# Computational Mutagenesis of a Nanobody Against a DUF6894 Domain-Containing Protein

Target, a DUF6894 domain-containing protein from unclassified Rhizobium, numbered sequentially: MPIYFLHIRHSDSVDEDLEGASFDTLDEATSNAAGALRELVAQNLRAARQIDIYGIEITDPTGAVVASVSVEDAVLRELYQKDR

Starting nanobody, also numbered sequentially along the chain shown: EVQLVESGGGLVQPGGSLRLSCAASGVTSGFNSMGWFRQAPGKGREFVATHYILGGTDRTNYADSVKGRFTISRDNAGNSVYLQMNSLRAEDTAVYYCLFRGFRDDTSVSLEKYWGQGTQVTVSS

Predicted structure:
């Protein structure tokens, strides 16, 4: 199974993932990153704090960025989705 | 407060086995990882294995040097992580450190890293 690293981007820093995790596909890693962002934002909201989490960059073992997930996509888009 | 207690280190012959344990207290639910790093004399701290949790889904990762020999596991009800180390080699000799990466409490807005004190593993004839 491929290994991906999920680095959390803040306004002034990056919380680097030194451990990584196994995923079946990059799409699965991206879905997990979106879920992680939702949990992080929810924590910030419960604490009544200014949100300072902007996204997750996904890298492979060589350090290459292979995907990214923004808070806008993972959180805000879900909140404002139209009914279908 | 998150606190980590490691155990299970010791002296073992090549080809032998050890099981390391790390018990965490004061941890929160949600996104977190618990894993192991090691440091041999005169070397930097290197990644060994991790158990990663997000939304009830767990995942693992291993350093290439230990794949097939080491198995990480985690207590679903508790906050303990275990490292089963089989087919040990002299180059596995190191201090093994437990790492927890997660929220400190319900007021924390960023992930924090907590390290254990380390447990010595020595593989020698």
């Amino acid at each position: 199974m491929p290994i991906y690293f999920l680095h959390i981007r803040h306004s002034d820093s990056v919380d680097e993932d030194l451990e990584g995790a196994s995923f079946d596909t990059l799409d699965e890693a991206t879905s997990n990153a979106a879920g992680a962002l939702r949990e992080l934002v929810a924590q910030n909201l419960r604490a009544a704090r200014q949100i300072d989490i902007y996204g997750i960059e996904i890298t492979d073992p060589t350090g290459a960025v292979v995907a990214s997930v923004s808070v806008e996509d993972a959180v805000l888009r879900e909140l404002y989705q139209k009914d279908r | 407060e998150v606190q980590l207690v490691e155990s299970g280190g010791g002296l073992v012959q090549p080809g032998g086995s050890l099981r390391l344990s790390c018990a965490a207290s004061g941890v929160t639910s949600g996104f977190n990882s618990m894993g192991w790093f090691r440091q041999a004399p005169g070397k930097g701290r290197e990644f060994v294995a991790t158990h990663y949790i997000l939304g009830g889904t767990d995942r693992t990762n291993y350093a290439d040097s230990v794949k097939g020999r080491f198995t990480i596991s985690r207590d679903n009800a508790g906050n303990s992580v275990y490292l089963q180390m089989n087919s040990l080699r002299a180059e596995d000799t190191a201090v093994y450190y437990c790492l927890f990466r997660g929220f400190r409490d319900d007021t924390s807005v960023s992930l924090e890293k907590y390290w254990g004190q380390g447990t010595q593993v020595t593989v020698s004839s």

All structures described here are computed models, and every reported effect on binding comes from a computational interface score, not from an experiment.

## 1. T50W

The T50W mutant, altered in CDR2, was predicted to bind more weakly than the starting nanobody, which remained the working design. T50 had hydrogen-bonded to target E19 and packed against it. The model did not place W50 with confidence, so its replacement contacts are unknown. Tryptophan is much larger than threonine and lacks its hydroxyl group, which probably made it a poor substitute beside the acidic E19.

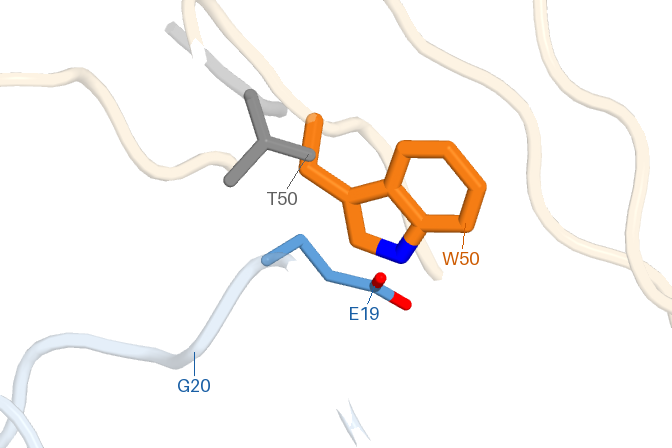
Close-up of T50W, with the old side chain in gray, the new one in orange and target residues E19 and G20 in blue. These views use one predicted model apiece and draw its polar contacts as dashes; the description keeps to bonds found in a majority of the models.

## 2. R101Y/S108M

Two CDR3 mutations, R101Y/S108M, were made together, and predicted binding was reduced. The working design was kept. Its R101 had formed salt bridges with target D15 and D17, while the backbone of S108 had hydrogen-bonded to target Q43. Neither new residue was positioned reliably. Tyrosine carries no positive charge to pair with the two aspartates, a likely part of the loss, but the separate effects of the two mutations cannot be told apart.

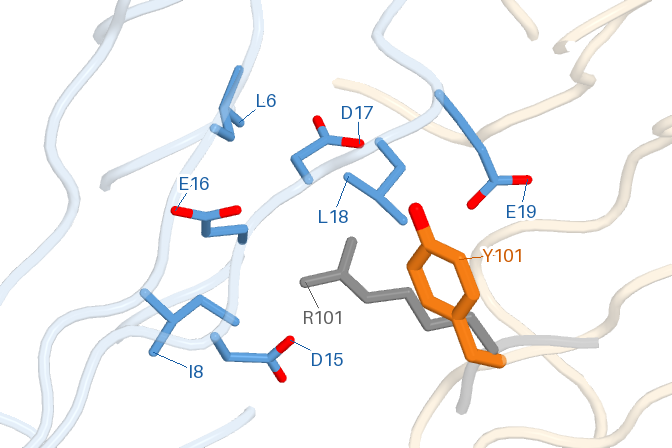
Close-up of R101Y, laid onto the earlier design's pose, with target residues L6, I8, D15, E16, D17, L18 and E19.

## 3. L54A/L99F

The L54A/L99F mutant, changed in CDR2 and CDR3, was expected to be a weaker binder and was not carried forward. In the working design, L54 packed against target N32, G35, A36 and E39, and L99 packed against target E19. The modelled positions of A54 and F99 were both uncertain. Alanine offers less nonpolar surface than leucine, which may have cost packing at position 54. The contribution of L99F remains unresolved.

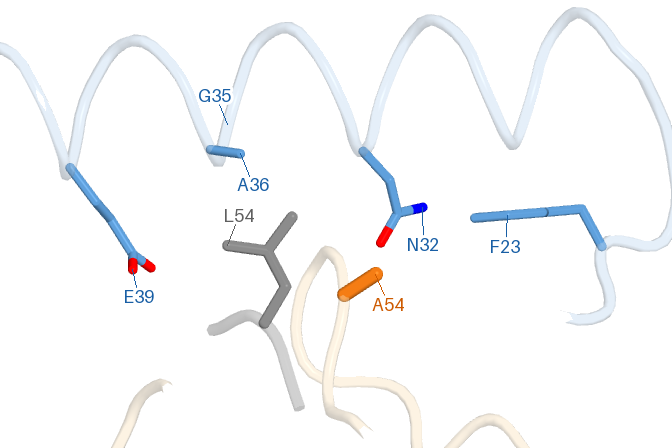
Close-up of L54A, laid onto the earlier design's pose, with target residues F23, N32, G35, A36 and E39.

## 4. F103S

F103S, a single mutation in CDR3, was predicted to be deleterious, and the working design stayed unchanged. F103 had packed against target L40 and Q43. No dependable placement was obtained for S103. Serine is small and polar, so it presumably could not replace the broad contact surface of phenylalanine.

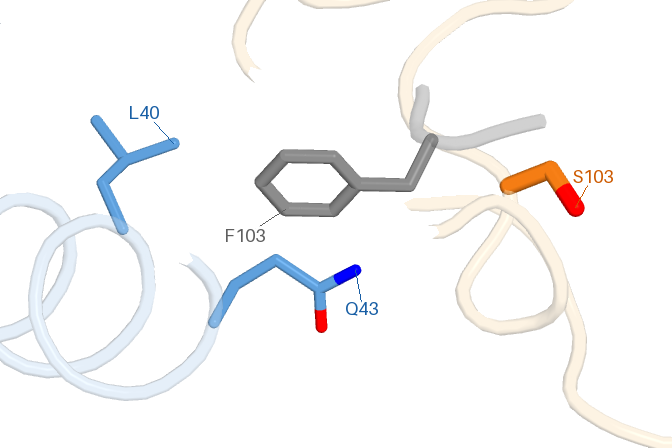
Close-up of F103S, laid onto the earlier design's pose, with target residues L40 and Q43.

## 5. L54S

Predicted binding was also reduced by L54S, here tested alone in CDR2; the mutation was dropped. The leucine it replaced packed against target N32, G35, A36 and E39, whereas S54 had no clearly defined position in the model. A short, polar serine probably gave up nonpolar packing, especially near A36. With no second mutation present, this loss could be assigned to position 54.

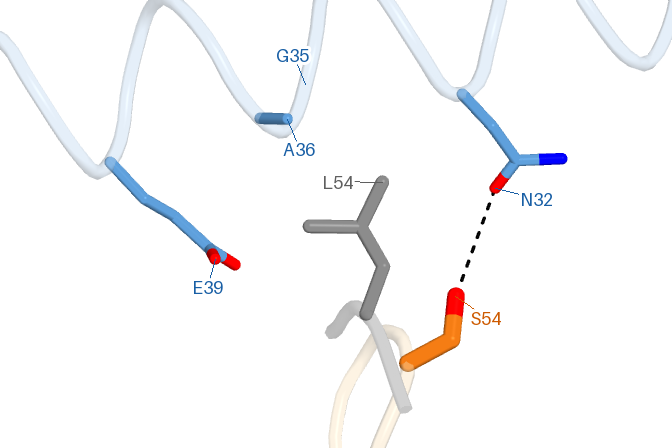
Close-up of L54S, with target residues N32, G35, A36 and E39.

## 6. L54Y/F103N

The L54Y/F103N mutant combined a larger aromatic residue in CDR2 with a smaller polar one in CDR3. It was predicted to bind more weakly, and neither mutation was kept. The working design had L54 against target N32, G35, A36 and E39, and F103 against target L40 and Q43. Both replacements were modelled without a trustworthy placement. Asparagine provides less nonpolar surface than phenylalanine, a plausible contributor, but the pair does not show how much of the loss came from L54Y.

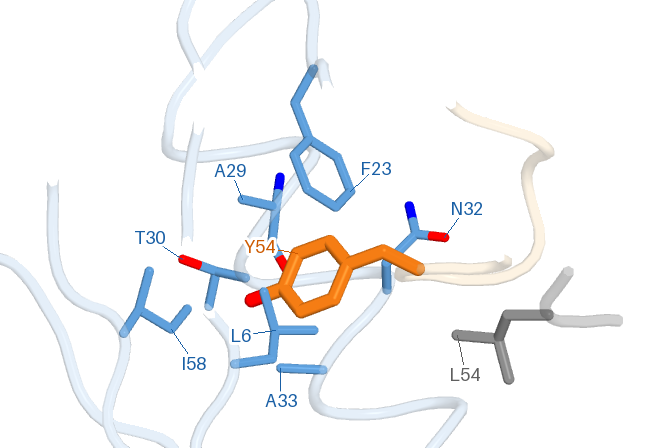
Close-up of L54Y, laid onto the earlier design's pose, with target residues L6, F23, A29, T30, N32, A33 and I58.

## 7. F31V/Y52K

F31V/Y52K, joining a CDR1 mutation to one in CDR2, was predicted to be strongly beneficial. Both mutations were carried into the new working design. Previously, the backbone of F31 had hydrogen-bonded to target E39, and Y52 had packed against target A21. V31 instead packed against target A36, E39 and L40, while K52 formed salt bridges with target D17 and E19 and packed against G20 and A21.

Lysine's positive charge suits those acidic residues and may explain part of the gain. The model also gained hydrogen bonds from T57 to target N32, from R101 to the backbone of target E16, and from the backbone of D106 to target R49. L54 lost its packing on N32, G35 and E39. Because the mutations were made together, their shares of the improvement are unknown.

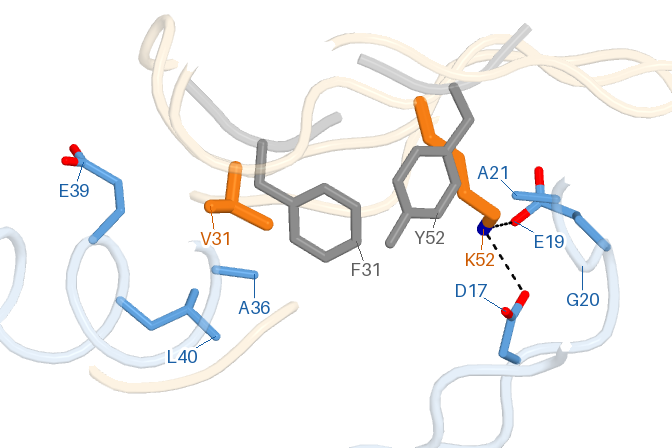
Close-up of F31V and Y52K, with target residues D17, E19, G20, A21, A36, E39 and L40.

## 8. L99V/R101L

In CDR3, L99V/R101L was expected to give a much weaker binder, so the working design was retained. L99 had made only slight contact with target E19. R101 had been far more engaged, with salt bridges to target D15, D17 and E19 and a hydrogen bond to the backbone of E16. The model settled on no reliable position for V99 or L101. Leucine cannot replace arginine's positive charge in this acidic region, a likely reason for much of the loss, although the paired mutations prevent a firm assignment.

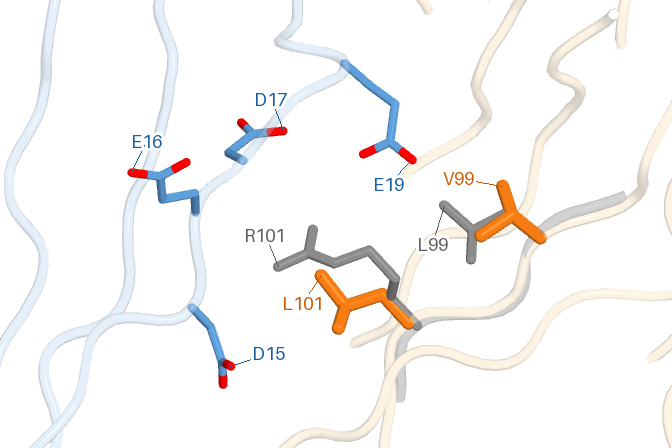
Close-up of R101L and L99V, with target residues D15, E16, D17 and E19.

## 9. S110R

The CDR3 mutation S110R improved predicted binding and became part of the working design. S110 had only brushed target H10. R110 packed against H10 and added salt bridges with target D12 and D52, a good match of opposite charges that probably outweighed losses elsewhere. Those losses were the hydrogen bonds from R101 to the backbone of target E16 and from the D106 backbone to target R49, along with V109's packing on R49.

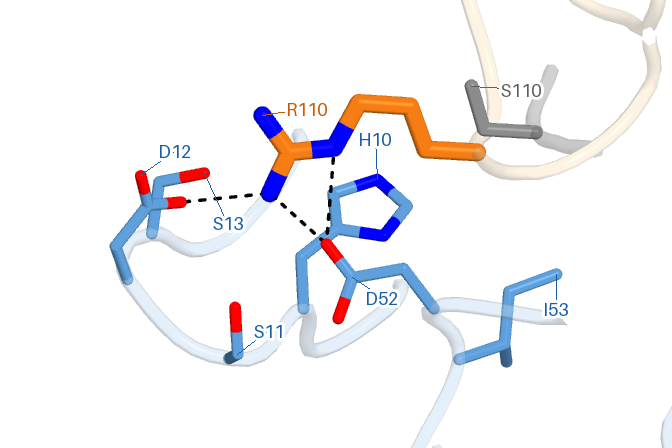
Close-up of S110R, with target residues H10, S11, D12, S13, D52 and I53.

## 10. T57G/E112Y

T57G/E112Y, which altered CDR2 and CDR3, was predicted to be strongly deleterious and was not adopted. In the working design, T57 hydrogen-bonded to target N32, while E112 had no stable target contact. Neither G57 nor Y112 was confidently placed. Glycine has no side chain with which to replace threonine's hydrogen bond, but that single loss does not clearly account for so large an effect, and the role of E112Y was not isolated.

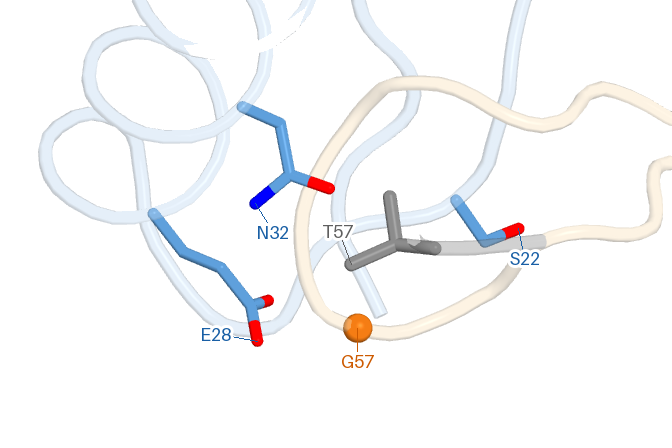
Close-up of T57G, laid onto the earlier design's pose, with target residues S22, E28 and N32.

## 11. R110I

With R110I, the recently introduced CDR3 arginine was replaced by isoleucine, and predicted binding was reduced. R110 was therefore retained. It had packed against target H10 and formed salt bridges with target D12 and D52; I110 had no lasting target contact. V109 regained packing on target R49, but this did not offset the loss. An uncharged isoleucine cannot pair with the aspartates, consistent with the benefit of arginine here.

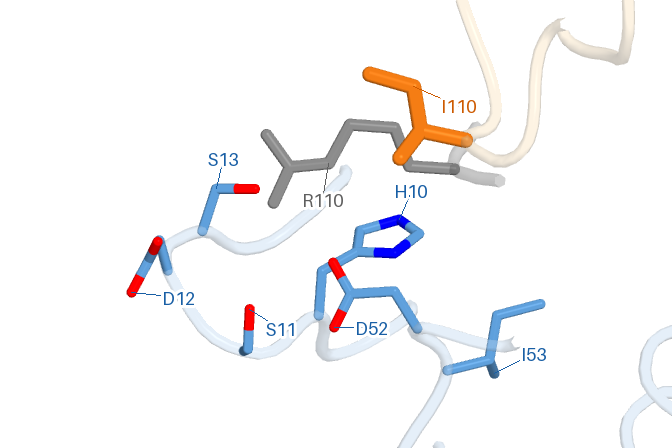
Close-up of R110I, with target residues H10, S11, D12, S13, D52 and I53.

## 12. L54N

L54N, another CDR2 mutation, left predicted binding essentially unchanged and was not carried forward. L54 now made only light contact with target L6, F23, N32 and A36. N54 hydrogen-bonded to N32 and packed against A36, a polar interaction that may have compensated for lost nonpolar surface. Elsewhere, the V31 backbone gained a hydrogen bond to target Q43, R110 gained one to target S11, and K113 packed against target L18, while T57 lost its hydrogen bond to N32.

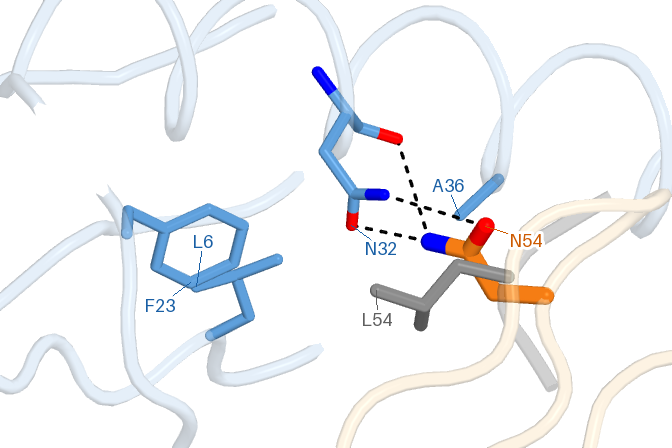
Close-up of L54N, with target residues L6, F23, N32 and A36.

## 13. F103R

The F103R mutant, changed in CDR3, was predicted to bind more tightly and became the working design. F103 had packed against target L40. R103 instead hydrogen-bonded to target Q43 and packed against it. Arginine is long as well as polar, which may have let it combine both interactions where the smaller serine and asparagine had not been reliably placed.

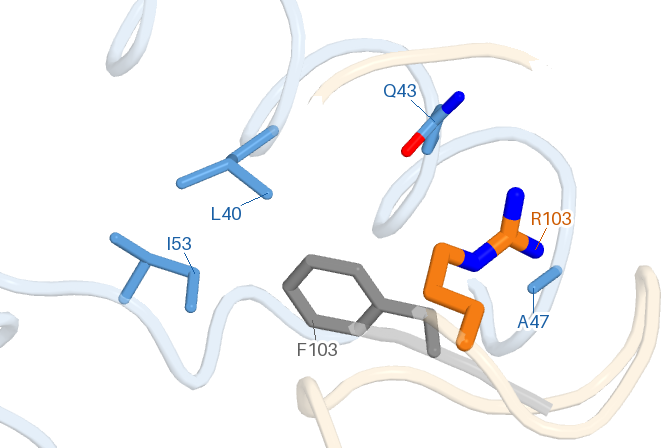
Close-up of F103R, with target residues L40, Q43, A47 and I53.

## 14. D106E

D106E, also in CDR3, was predicted to be neutral; D106 was kept. Both the aspartate and the glutamate only grazed target A47. Their shared negative charge and similar chemistry fit the absence of a clear effect. R103 gained hydrogen bonds to the backbone of target L40 and to target N44, but these brought no evident predicted advantage.

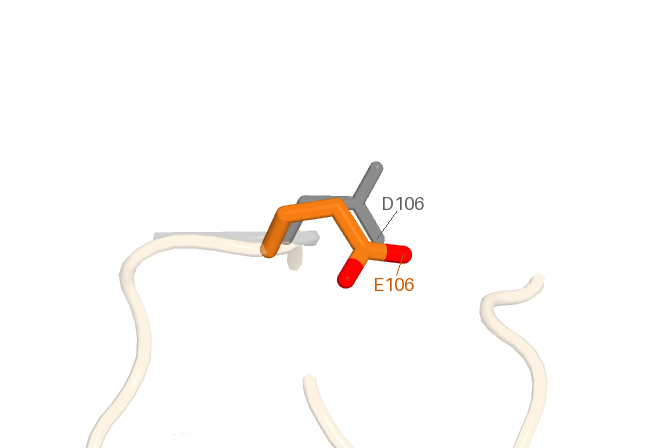
Close-up of D106E, with no target residue close enough to be drawn.

## 15. G55P/R59G

The paired CDR2 mutations G55P/R59G were predicted to weaken binding, and the working design was left as it stood. P55 packed against target G35 and A36, which G55 had touched only lightly along with E39. R59 had packed against target A21, F23 and E28, formed a salt bridge with E28, and hydrogen-bonded to N32 and the backbone of S22. G59 retained only slight contact with A21.

Removing arginine's charged side chain probably outweighed the new proline packing, though the mutations were not tested separately. V31 also lost packing on target L40, L54 on A36, and T57 its hydrogen bond to N32.

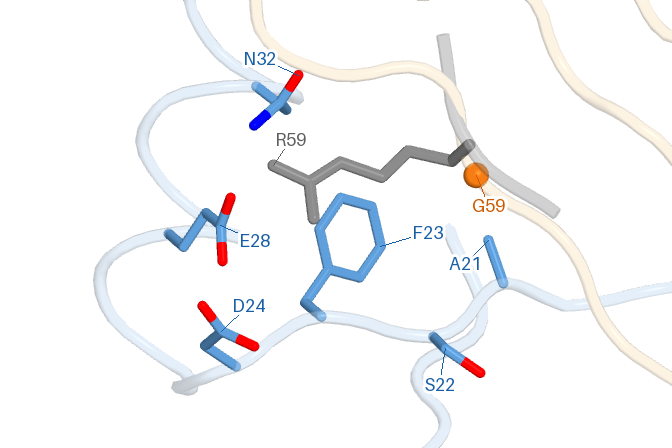
Close-up of R59G, with target residues A21, S22, F23, D24, E28 and N32.

## 16. V31W

V31W, a CDR1 mutation, was expected to produce a weaker binder, so V31 stayed in place. V31 had packed against target A36, E39 and L40, whereas W31 kept only the A36 contact. Losses extended to L54 packing on A36, T57 hydrogen bonding to N32, and R59 packing on E28. Tryptophan's bulk may have fitted this site less well than compact valine.

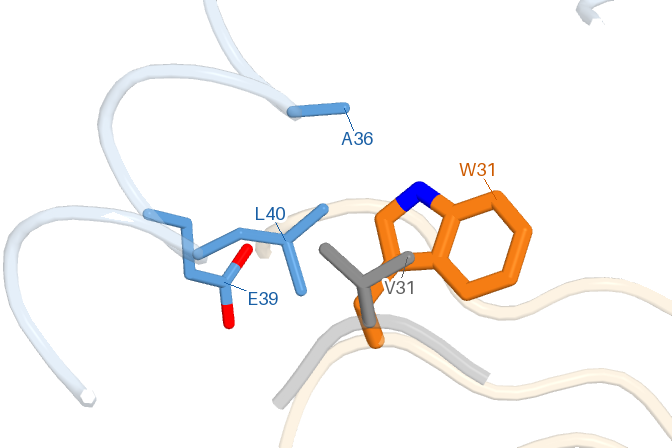
Close-up of V31W, with target residues A36, E39 and L40.

## Final Design

The best design was the F103R mutant, which carried F31V/Y52K/S110R/F103R relative to the starting nanobody. Its predicted binding was far better than the starting design's, and its interface was modelled with confidence.

Final nanobody: EVQLVESGGGLVQPGGSLRLSCAASGVTSGVNSMGWFRQAPGKGREFVATHKILGGTDRTNYADSVKGRFTISRDNAGNSVYLQMNSLRAEDTAVYYCLFRGRRDDTSVRLEKYWGQGTQVTVSS

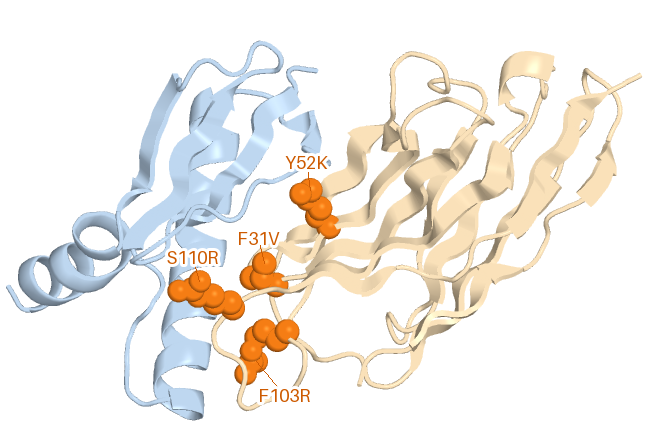
The whole final complex, with the target in pale blue, the binder in pale orange and the side chains that differ from the start as orange spheres.

## What This Target Wants From a Binder

The predictions favor positive charge opposite the target's acidic loops. R110 has the clearest support: introducing it helped, and replacing it with isoleucine hurt. It faces D12 and D52. K52, near D17 and E19, arrived in a strongly favorable pair, so its own share is uncertain. R101, near D15, and R59, near E28, also appear worth keeping, but both were tested only in paired mutations.

On the helical side, the predictions favor compact, nonpolar V31 over tryptophan near A36, E39 and L40. At position 54, leucine is a sound choice near A36; serine was unfavorable, asparagine was tolerated in a later design, and the alanine and tyrosine results were confounded. At position 103, long, polar arginine suits Q43 better than phenylalanine, while serine is best avoided.

T50 should remain small and able to hydrogen-bond to E19, since tryptophan was unfavorable. T57 may help through N32, although its test was also confounded. Above all, the predictions advise against trading a well-engaged charged residue for a neutral one, or filling a close-fitting position with a bulky aromatic.